# Mutating a nanobody against a DUF3471 domain-containing protein

The target is a DUF3471 domain-containing protein from Sphingomonadales.

Target sequence: MTIGRIFASMLLASVPMTGIAQTAEVTVPPAVLVGYAGTYQTEGPAVTVKLGLDGSFTIAPGMQEPRALRAKSDTEFTVEGTPMRVVFHPKDGKTDSLTIYRGERELHGTRVSK

Starting nanobody: QVQLVESGGGLVQAGGSLRLSCAASGFTSSILTMGWYRQAPGKEREFVAAIFWKGGVTYYADSVKGRFTISRDNAKNTVYLQMNSLKPEDTAVYYCAVILYDDDDGSDQSEYWGQGTQVTVSS

A model of the two together, with the target as the first chain:
């Protein structure tokens, strides 16, 4: 059974937004991701952003398990398996800060090392 | 000294094909990625395609998906860009780029650029 066909038939009256968003790819150039990599100190734990050798792009608070970052734009990412979003704040080709959103709460991170 | 030597540019009619090559040398570090950017007159440099050296994962700009293919030869430290179905809008200087790393976990990343090769697509 093709789930997409059923949703598409109903949704010429309304297309399922979540399915389209999940299958759409946003490509962020590796050089941009490299610029985001590093450690950021937040009001809570330090978080480590890493571009792996295999192309994985992840965030890890403290010593916890890394979670995949999935691009919504060149600067905004979702954290896989969580309701959180991460927004990087590049300026003049450098990124010294990020914001982590969880609902209405915000954590602000400032780079401590690349 | 890190060196990137691009080749394969030239003049081609719309609908035609070109294959660019870029050989990287002059380093002891490991390659993280190699890729291609382009710059048309009066425009900012834009990303075209990249390939991760380990595993061969590829990335493409939306404007070239389905027409361009990036590939690598690990033994030669060489990246290729096969450009098919070329359009006048593809006219640009094409730059090879490499990102190198020194640490086991992929930190200490550095980016280097070639001098560029001209691609001109006539209508």
């Amino acid at each position: 059974m093709t789930i997409g066909r059923i949703f598409a038939s109903m949704l010429l009256a309304s297309v399922p937004m979540t399915g389209i968003a999940q299958t759409a790819e946003v490509t962020v150039p590796p050089a941009v991701l490299v610029g985001y990599a590093g450690t950021y100190q937040t009001e809570g734990p330090a978080v480590t952003v890493k571009l792996g050798l295999d192309g994985s792009f992840t965030i890890a608070p403290g010593m916890q398990e890394p979670r995949a970052l999935r691009a919504k734009s060149d600067t905004e990412f979702t954290v896989e398996g969580t309701p959180m979003r991460v927004v990087f704040h590049p300026k003049d080709g450098k990124t010294d800060s990020l914001t982590i959103y969880r609902g209405e709460r915000e954590l602000h991170g400032t780079r401590v090392s690349k | 000294q890190v060196q990137l030597v691009e080749s394969g540019g030239g003049l081609v009619q719309a609908g035609g094909s070109l294959r660019l090559s870029c050989a990287a040398s002059g380093f002891t570090s490991s390659i993280l990625t190699m890729g291609w950017y382009r710059q048309a007159p009066g425009k900012e440099r834009e990303f075209v395609a990249a390939i991760f050296w380990k595993g061969g994962v590829t990335y493409y700009a939306d404007s070239v998906k389905g027409r361009f293919t990036i590939s690598r030869d690990n033994a030669k430290n060489t990246v290729y860009l096969q450009m098919n179905s070329l359009k006048p809008e593809d006219t640009a200087v094409y730059y090879c780029a490499v990102i190198l790393y020194d640490d086991d976990d992929g930190s200490d990343q550095s980016e280097y650029w070639g001098q560029g090769t001209q691609v001109t697509v006539s209508s």

Every structure and binding outcome here is a computed prediction, and nothing has been measured.

## Trial 1: Tyr59Asn+Asp105Tyr

Tyr59Asn+Asp105Tyr is predicted to bind far more weakly than the starting design, which remains the reference, meaning the best design so far. The binder's Tyr59, in CDR2, rests against target Thr27, while its Asp105, in CDR3, grazes target Lys50. The variant cannot be placed reliably on the target, so its new contacts are unknown.

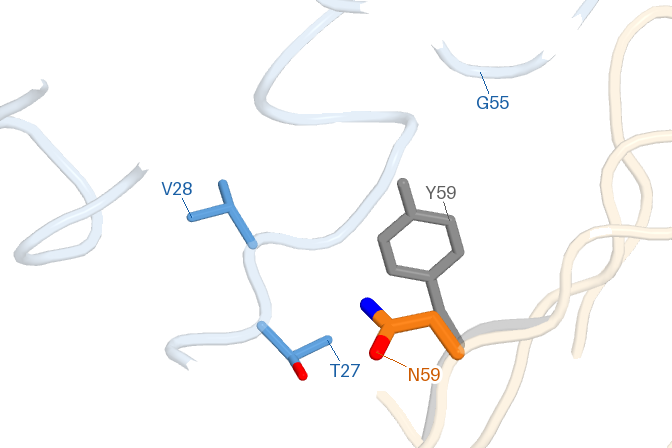
Tyr59Asn overlaid on the reference pose near target Thr27, with the old side chain gray, the new one orange and target residues blue. Here and below, any dashes link polar atoms that lie close in one sampled model; only those that persist from model to model count as bonds in the text.

## Trial 2: Leu32Arg+Tyr101Glu

Leu32Arg+Tyr101Glu has a strongly negative predicted effect. In the reference, binder Leu32 (CDR1) and Tyr101 (CDR3) both lie against target Leu53. The variant has no dependable pose, perhaps because charged groups are costly to strip of water beside a leucine.

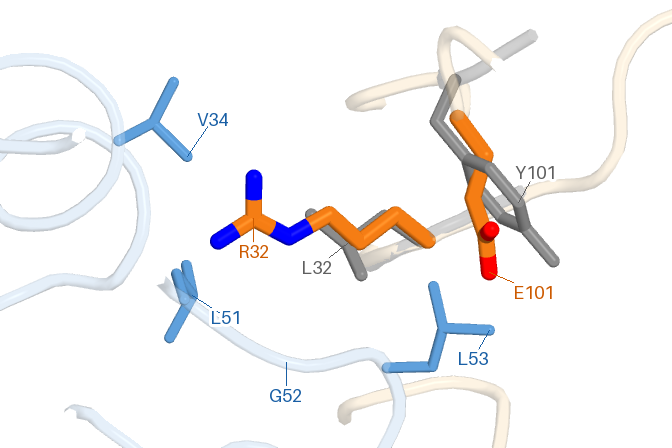
Leu32Arg+Tyr101Glu overlaid on the reference pose near target Leu51 and Leu53.

## Trial 3: Tyr59Thr+Gly106Arg

With Tyr59Thr+Gly106Arg, predicted binding is greatly reduced. Threonine shortens the side chain that meets target Thr27, and arginine adds bulk and charge where glycine skims target Leu51. Either could be responsible, and the modelled complex is too uncertain to tell.

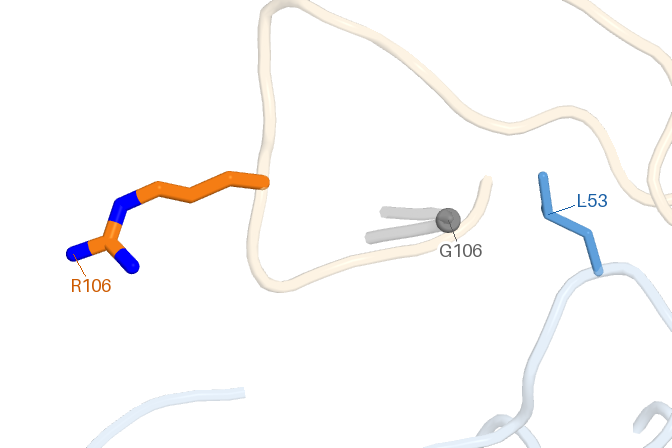
Gly106Arg overlaid on the reference pose near target Leu53.

## Trial 4: Leu32Val+Phe52Gln+Asp105Glu

Leu32Val+Phe52Gln+Asp105Glu is far inferior by the score. The binder's Phe52, in CDR2, spans target Pro30, Leu51 and Gly55, a largely nonpolar patch that glutamine probably covers poorly. Valine also has less reach toward target Leu53, while glutamate keeps the charge near target Lys50. No trustworthy pose emerges to check these ideas.

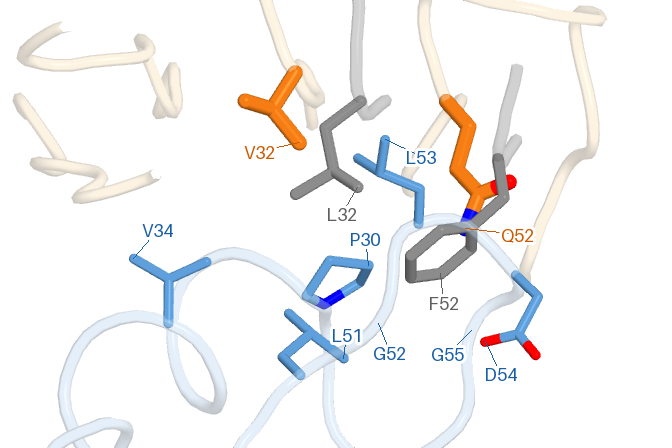
Leu32Val+Phe52Gln with target Pro30, Leu51, Leu53 and Gly55.

## Trial 5: Leu32Thr+Ile99Phe

Leu32Thr+Ile99Phe is predicted to impair binding severely. Binder Ile99 sits against Ala31 and Val34 on a target helix, where a rigid ring may not fit, and threonine offers target Leu53 less nonpolar surface. The variant's placement is unresolved.

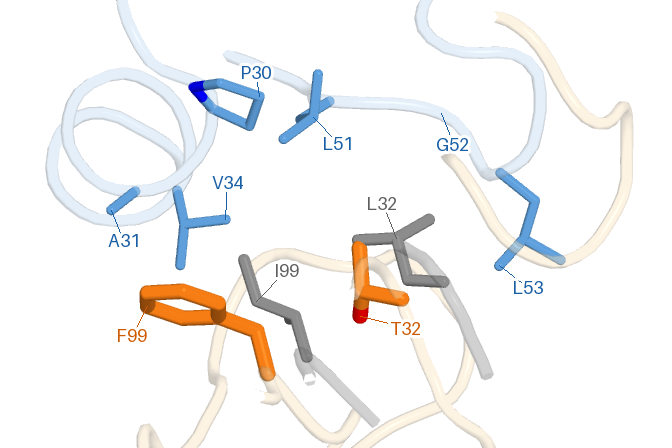
Leu32Thr+Ile99Phe with target Ala31, Val34 and Leu53.

## Trial 6: Leu32Arg+Lys54Ser

Predicted binding is sharply reduced by Leu32Arg+Lys54Ser. Both original side chains touch target Leu53, lysine presumably through its hydrocarbon stem. Serine lacks that stem and arginine brings a charge, which may explain why no clear binding mode appears.

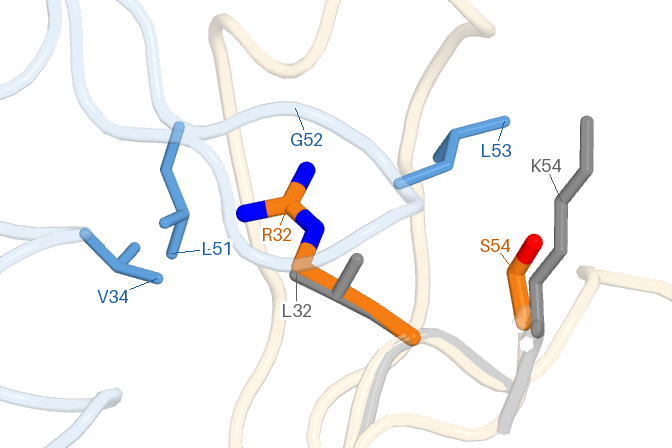
Leu32Arg+Lys54Ser overlaid on the reference pose near target Leu53.

## Trial 7: Leu32Arg+Tyr101Phe

Leu32Arg+Tyr101Phe is predicted to bind much more weakly. Phenylalanine preserves the ring that meets target Leu53, yet the pose is again uncertain. Leu32Arg now features in three large losses, making it a suspect, though none isolates it.

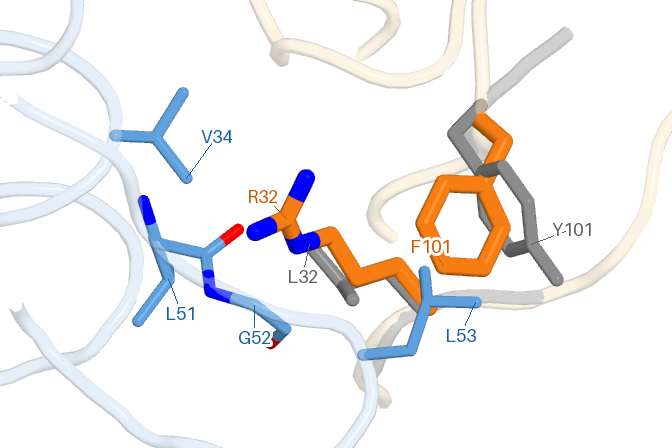
Leu32Arg+Tyr101Phe overlaid on the reference pose near target Gly52 and Leu53.

## Trial 8: Tyr59Phe+Tyr101Gln

Tyr59Phe+Tyr101Gln is inferior by the score. The first mutation removes only a hydroxyl near target Thr27, whereas the second takes an aromatic ring away from target Leu53. The ring seems the likelier loss, but there is no reliable pose to confirm it.

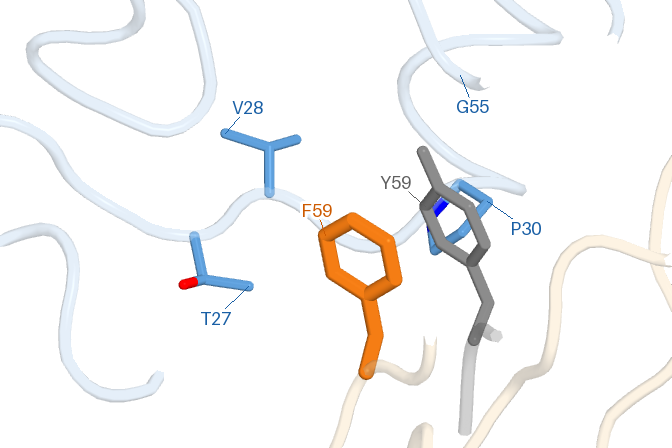
Tyr59Phe with target Thr27, Val28 and Pro30.

## Trial 9: Tyr101Trp+Glu111Met

The predicted effect of Tyr101Trp+Glu111Met is strongly negative. Tryptophan enlarges the ring beside target Leu53, and methionine replaces a glutamate that brushes target Ala31. The new contacts cannot be assigned, but extra nonpolar bulk is evidently not enough.

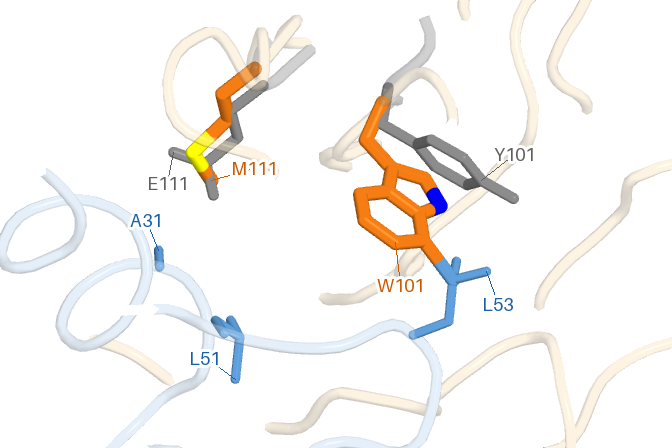
Tyr101Trp+Glu111Met with target Ala31, Leu51 and Leu53.

## Trial 10: Leu32Lys+Lys54Ser+Asp105Val

Leu32Lys+Lys54Ser+Asp105Val is predicted to impair binding greatly. It alters two binder residues that meet target Leu53 and removes a negative charge near target Lys50. The pose is doubtful, and poorer nonpolar cover for that leucine is one plausible cause.

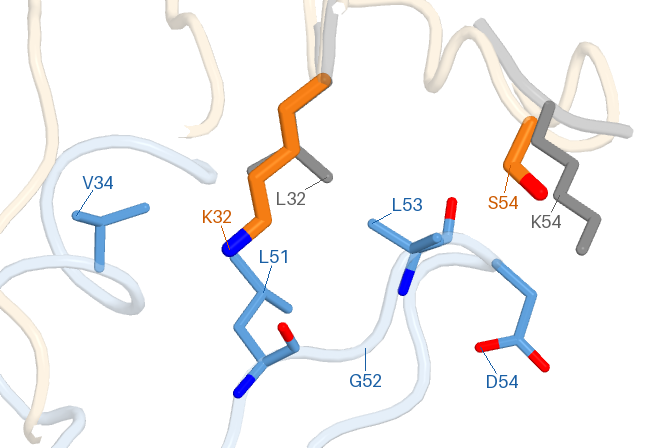
Leu32Lys+Lys54Ser overlaid on the reference pose near target Leu53 and Asp54.

## Trial 11: Thr33Gly+Tyr59His

With Thr33Gly+Tyr59His, predicted binding is reduced, so the starting design is still the reference. Glycine deletes a side chain touching target Pro30, and histidine offers target Thr27 a smaller, more polar ring. The variant has no settled placement, and either mutation could be to blame.

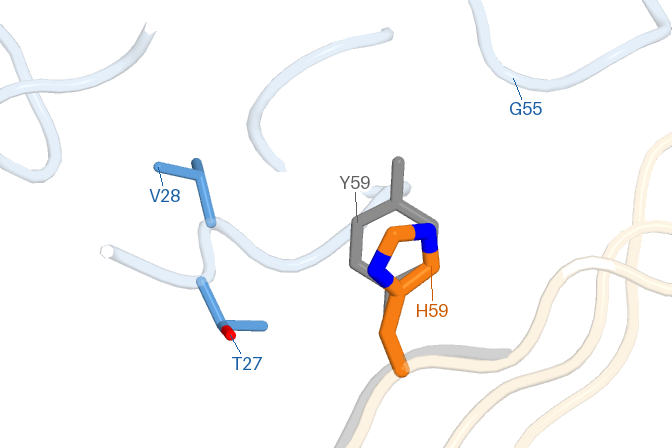
Tyr59His overlaid on the reference pose near target Thr27 and Val28.

## Trial 12: Phe52Trp+Gly106Gln+Glu111Ile

Phe52Trp+Gly106Gln+Glu111Ile is predicted to bind far more tightly and becomes the reference. Binder Trp52 covers target Pro30, Leu51 and Gly55 as phenylalanine does, but with a larger ring. Gln106 leans on target Leu53, where glycine only skims target Leu51. Ile111 turns a marginal contact with target Ala31 into packing against both Ala31 and Val34.

The pose also shifts. The binder's framework Tyr37 meets target Pro29 and hydrogen-bonds to the backbone of target Ala31, and binder Leu32 reaches target Leu51. Binder Phe47, Ile99 and Gln109 lose contact with target Pro30, Ala31 and Val34, respectively. A better match to the nonpolar surface probably underlies the gain, but no single mutation can take the credit.

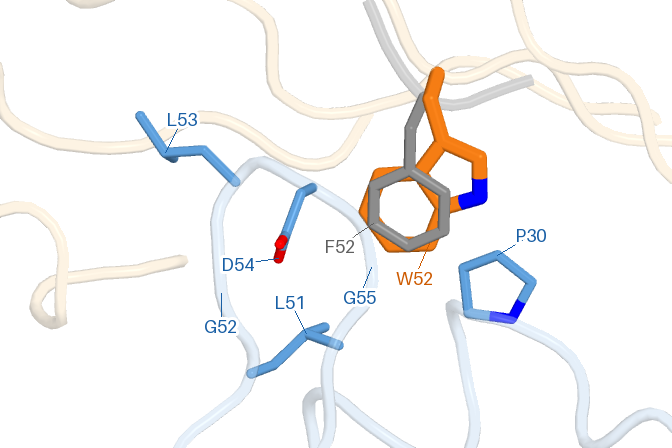
Phe52Trp with target Pro30, Leu51 and Gly55.

## Trial 13: Tyr59Asn+Ser110Gln

Tyr59Asn+Ser110Gln is superior by the score and is carried forward. Asparagine keeps the contact with target Thr27, and binder position 110 has no steady contact before or after. Binder Thr33 and Phe47 regain target Pro30, so the benefit may be indirect. Tyr59Asn is also part of the large loss in trial 1, with a different partner and background: one combined result is too little to condemn a mutation.

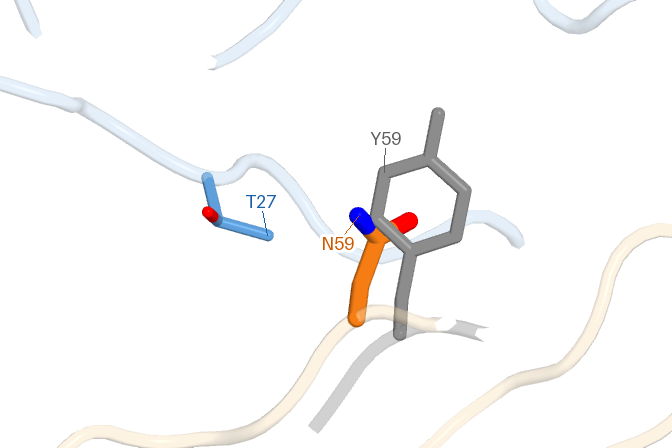
Tyr59Asn with target Thr27.

## Trial 14: Ile99Ala+Tyr101Phe+Gln106Gly

For Ile99Ala+Tyr101Phe+Gln106Gly, the predicted effect is large and negative, and the reference stands. Alanine truncates a side chain lying against target Pro30 and Val34, while the other mutations trim residues beside target Leu53. Thinning both patches together may be why the variant cannot be positioned with confidence.

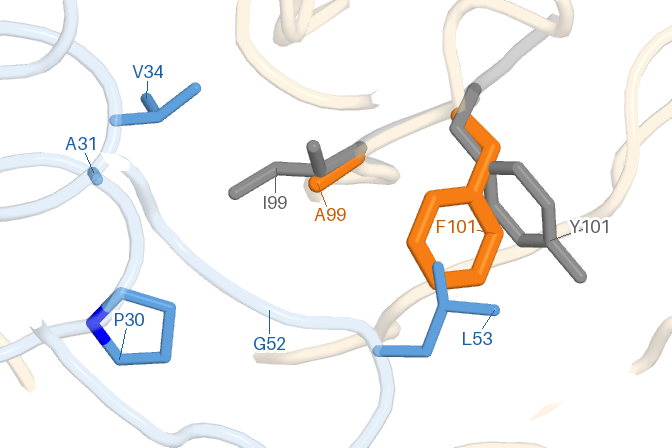
Ile99Ala+Tyr101Phe overlaid on the reference pose near target Pro30, Val34 and Leu53.

## Trial 15: Val57Thr+Asn59Leu

Val57Thr+Asn59Leu is predicted to improve binding and gives the new reference. Binder Thr57 lightly touches target Asp54, where valine has no steady contact. Leu59 stays against target Thr27, perhaps suiting its methyl group better.

Binder Trp52 gains a hydrogen bond to the backbone of target Gly52, and binder Asp108 and Gln109 reach target Lys114 and Ala37. In exchange, binder Thr33, Tyr37 and Trp52 lose target Pro30, Pro29 and Leu51, respectively. The gain may come from this wider adjustment.

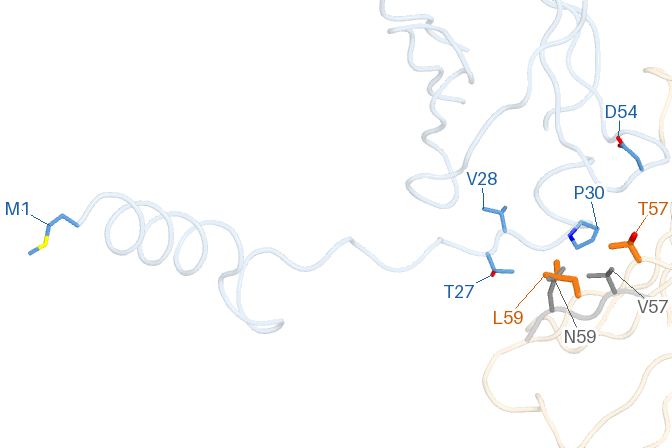
Val57Thr+Asn59Leu with target Thr27 and Asp54.

## Trial 16: Tyr101Phe+Ser107Tyr

Tyr101Phe+Ser107Tyr is far inferior by the score and is dropped. Binder Phe101 still meets target Leu53, and Tyr107 presses against target Thr48 and Lys50, on a surface that serine only grazes. Binder Gln106 gains a hydrogen bond to target Lys50, while binder Asp108 leaves target Lys114. These contacts do not explain so large a loss.

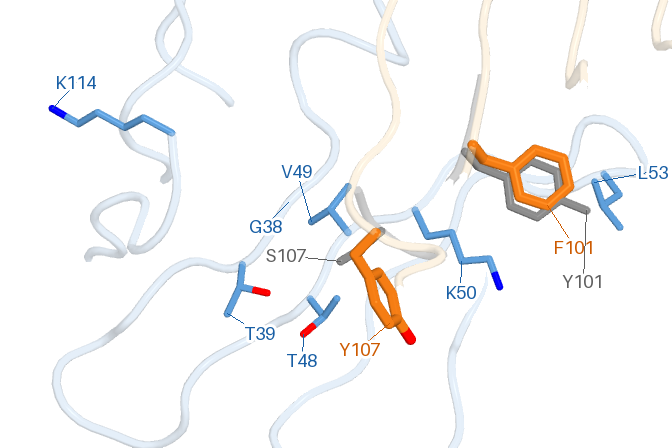
Tyr101Phe+Ser107Tyr with target Thr48, Lys50, Leu53 and Lys114.

## Trial 17: Leu59Tyr+Tyr101Asp

Leu59Tyr+Tyr101Asp is predicted to bind far more weakly than the reference. Binder Tyr59 still contacts target Thr27, but Asp101 only brushes target Lys50 and Leu53. Binder Trp52 loses its hydrogen bond and Gln109 parts from target Ala37 and Lys50, although binder Thr33 and Trp52 recover target Pro30 and Leu51. Replacing a ring with a short, charged side chain beside a leucine is the likelier cause, though it is not isolated.

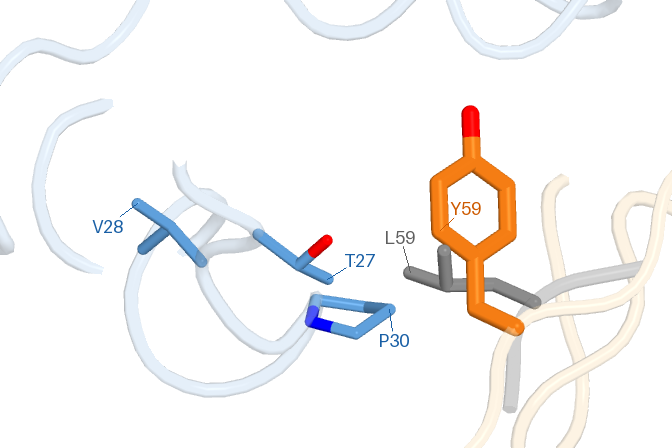
Leu59Tyr with target Thr27, Val28 and Pro30.

## The final design and what this target wants

The best design comes from trial 15. It carries Phe52Trp+Val57Thr+Tyr59Leu+Gly106Gln+Ser110Gln+Glu111Ile, has a confidently modelled interface and is predicted to bind far more tightly than the start.

Final sequence: QVQLVESGGGLVQAGGSLRLSCAASGFTSSILTMGWYRQAPGKEREFVAAIWWKGGTTLYADSVKGRFTISRDNAKNTVYLQMNSLKPEDTAVYYCAVILYDDDDQSDQQIYWGQGTQVTVSS

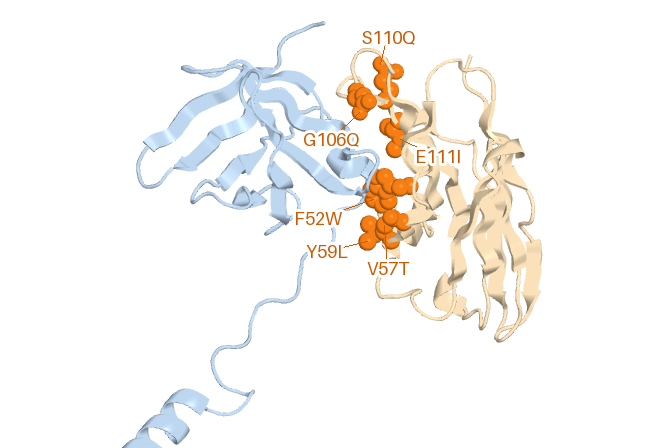
The final complex, with the target pale blue, the binder pale orange and side chains that differ from the start as orange spheres.

The predictions favor nonpolar cover for two target patches. The helical patch of Pro30, Ala31 and Val34 takes the binder's aliphatic Ala50, Ile99 and Ile111 and its aromatic Tyr37, Phe47, Trp52 and Trp113. Target Leu51 and Leu53 take binder Leu32, with binder Tyr101 also against Leu53. At target Thr27, binder position 59 accepts several side chains, with leucine in the best design.

Polar contacts complete the modelled interface. Binder Tyr37, Trp52 and Gln109 hydrogen-bond to the target backbone at Ala31, Gly52 and Leu51, respectively, and binder Asp105 forms a salt bridge with target Lys114.

Because every trial combines mutations, advice on single positions is an inference. The predictions favor keeping binder Leu32, Ile99, Tyr101 and Asp105, since every variant that changes one ranks lower. They disfavor charge at binder positions 32 and 101, losing the ring at 52 and possibly adding bulk at 107.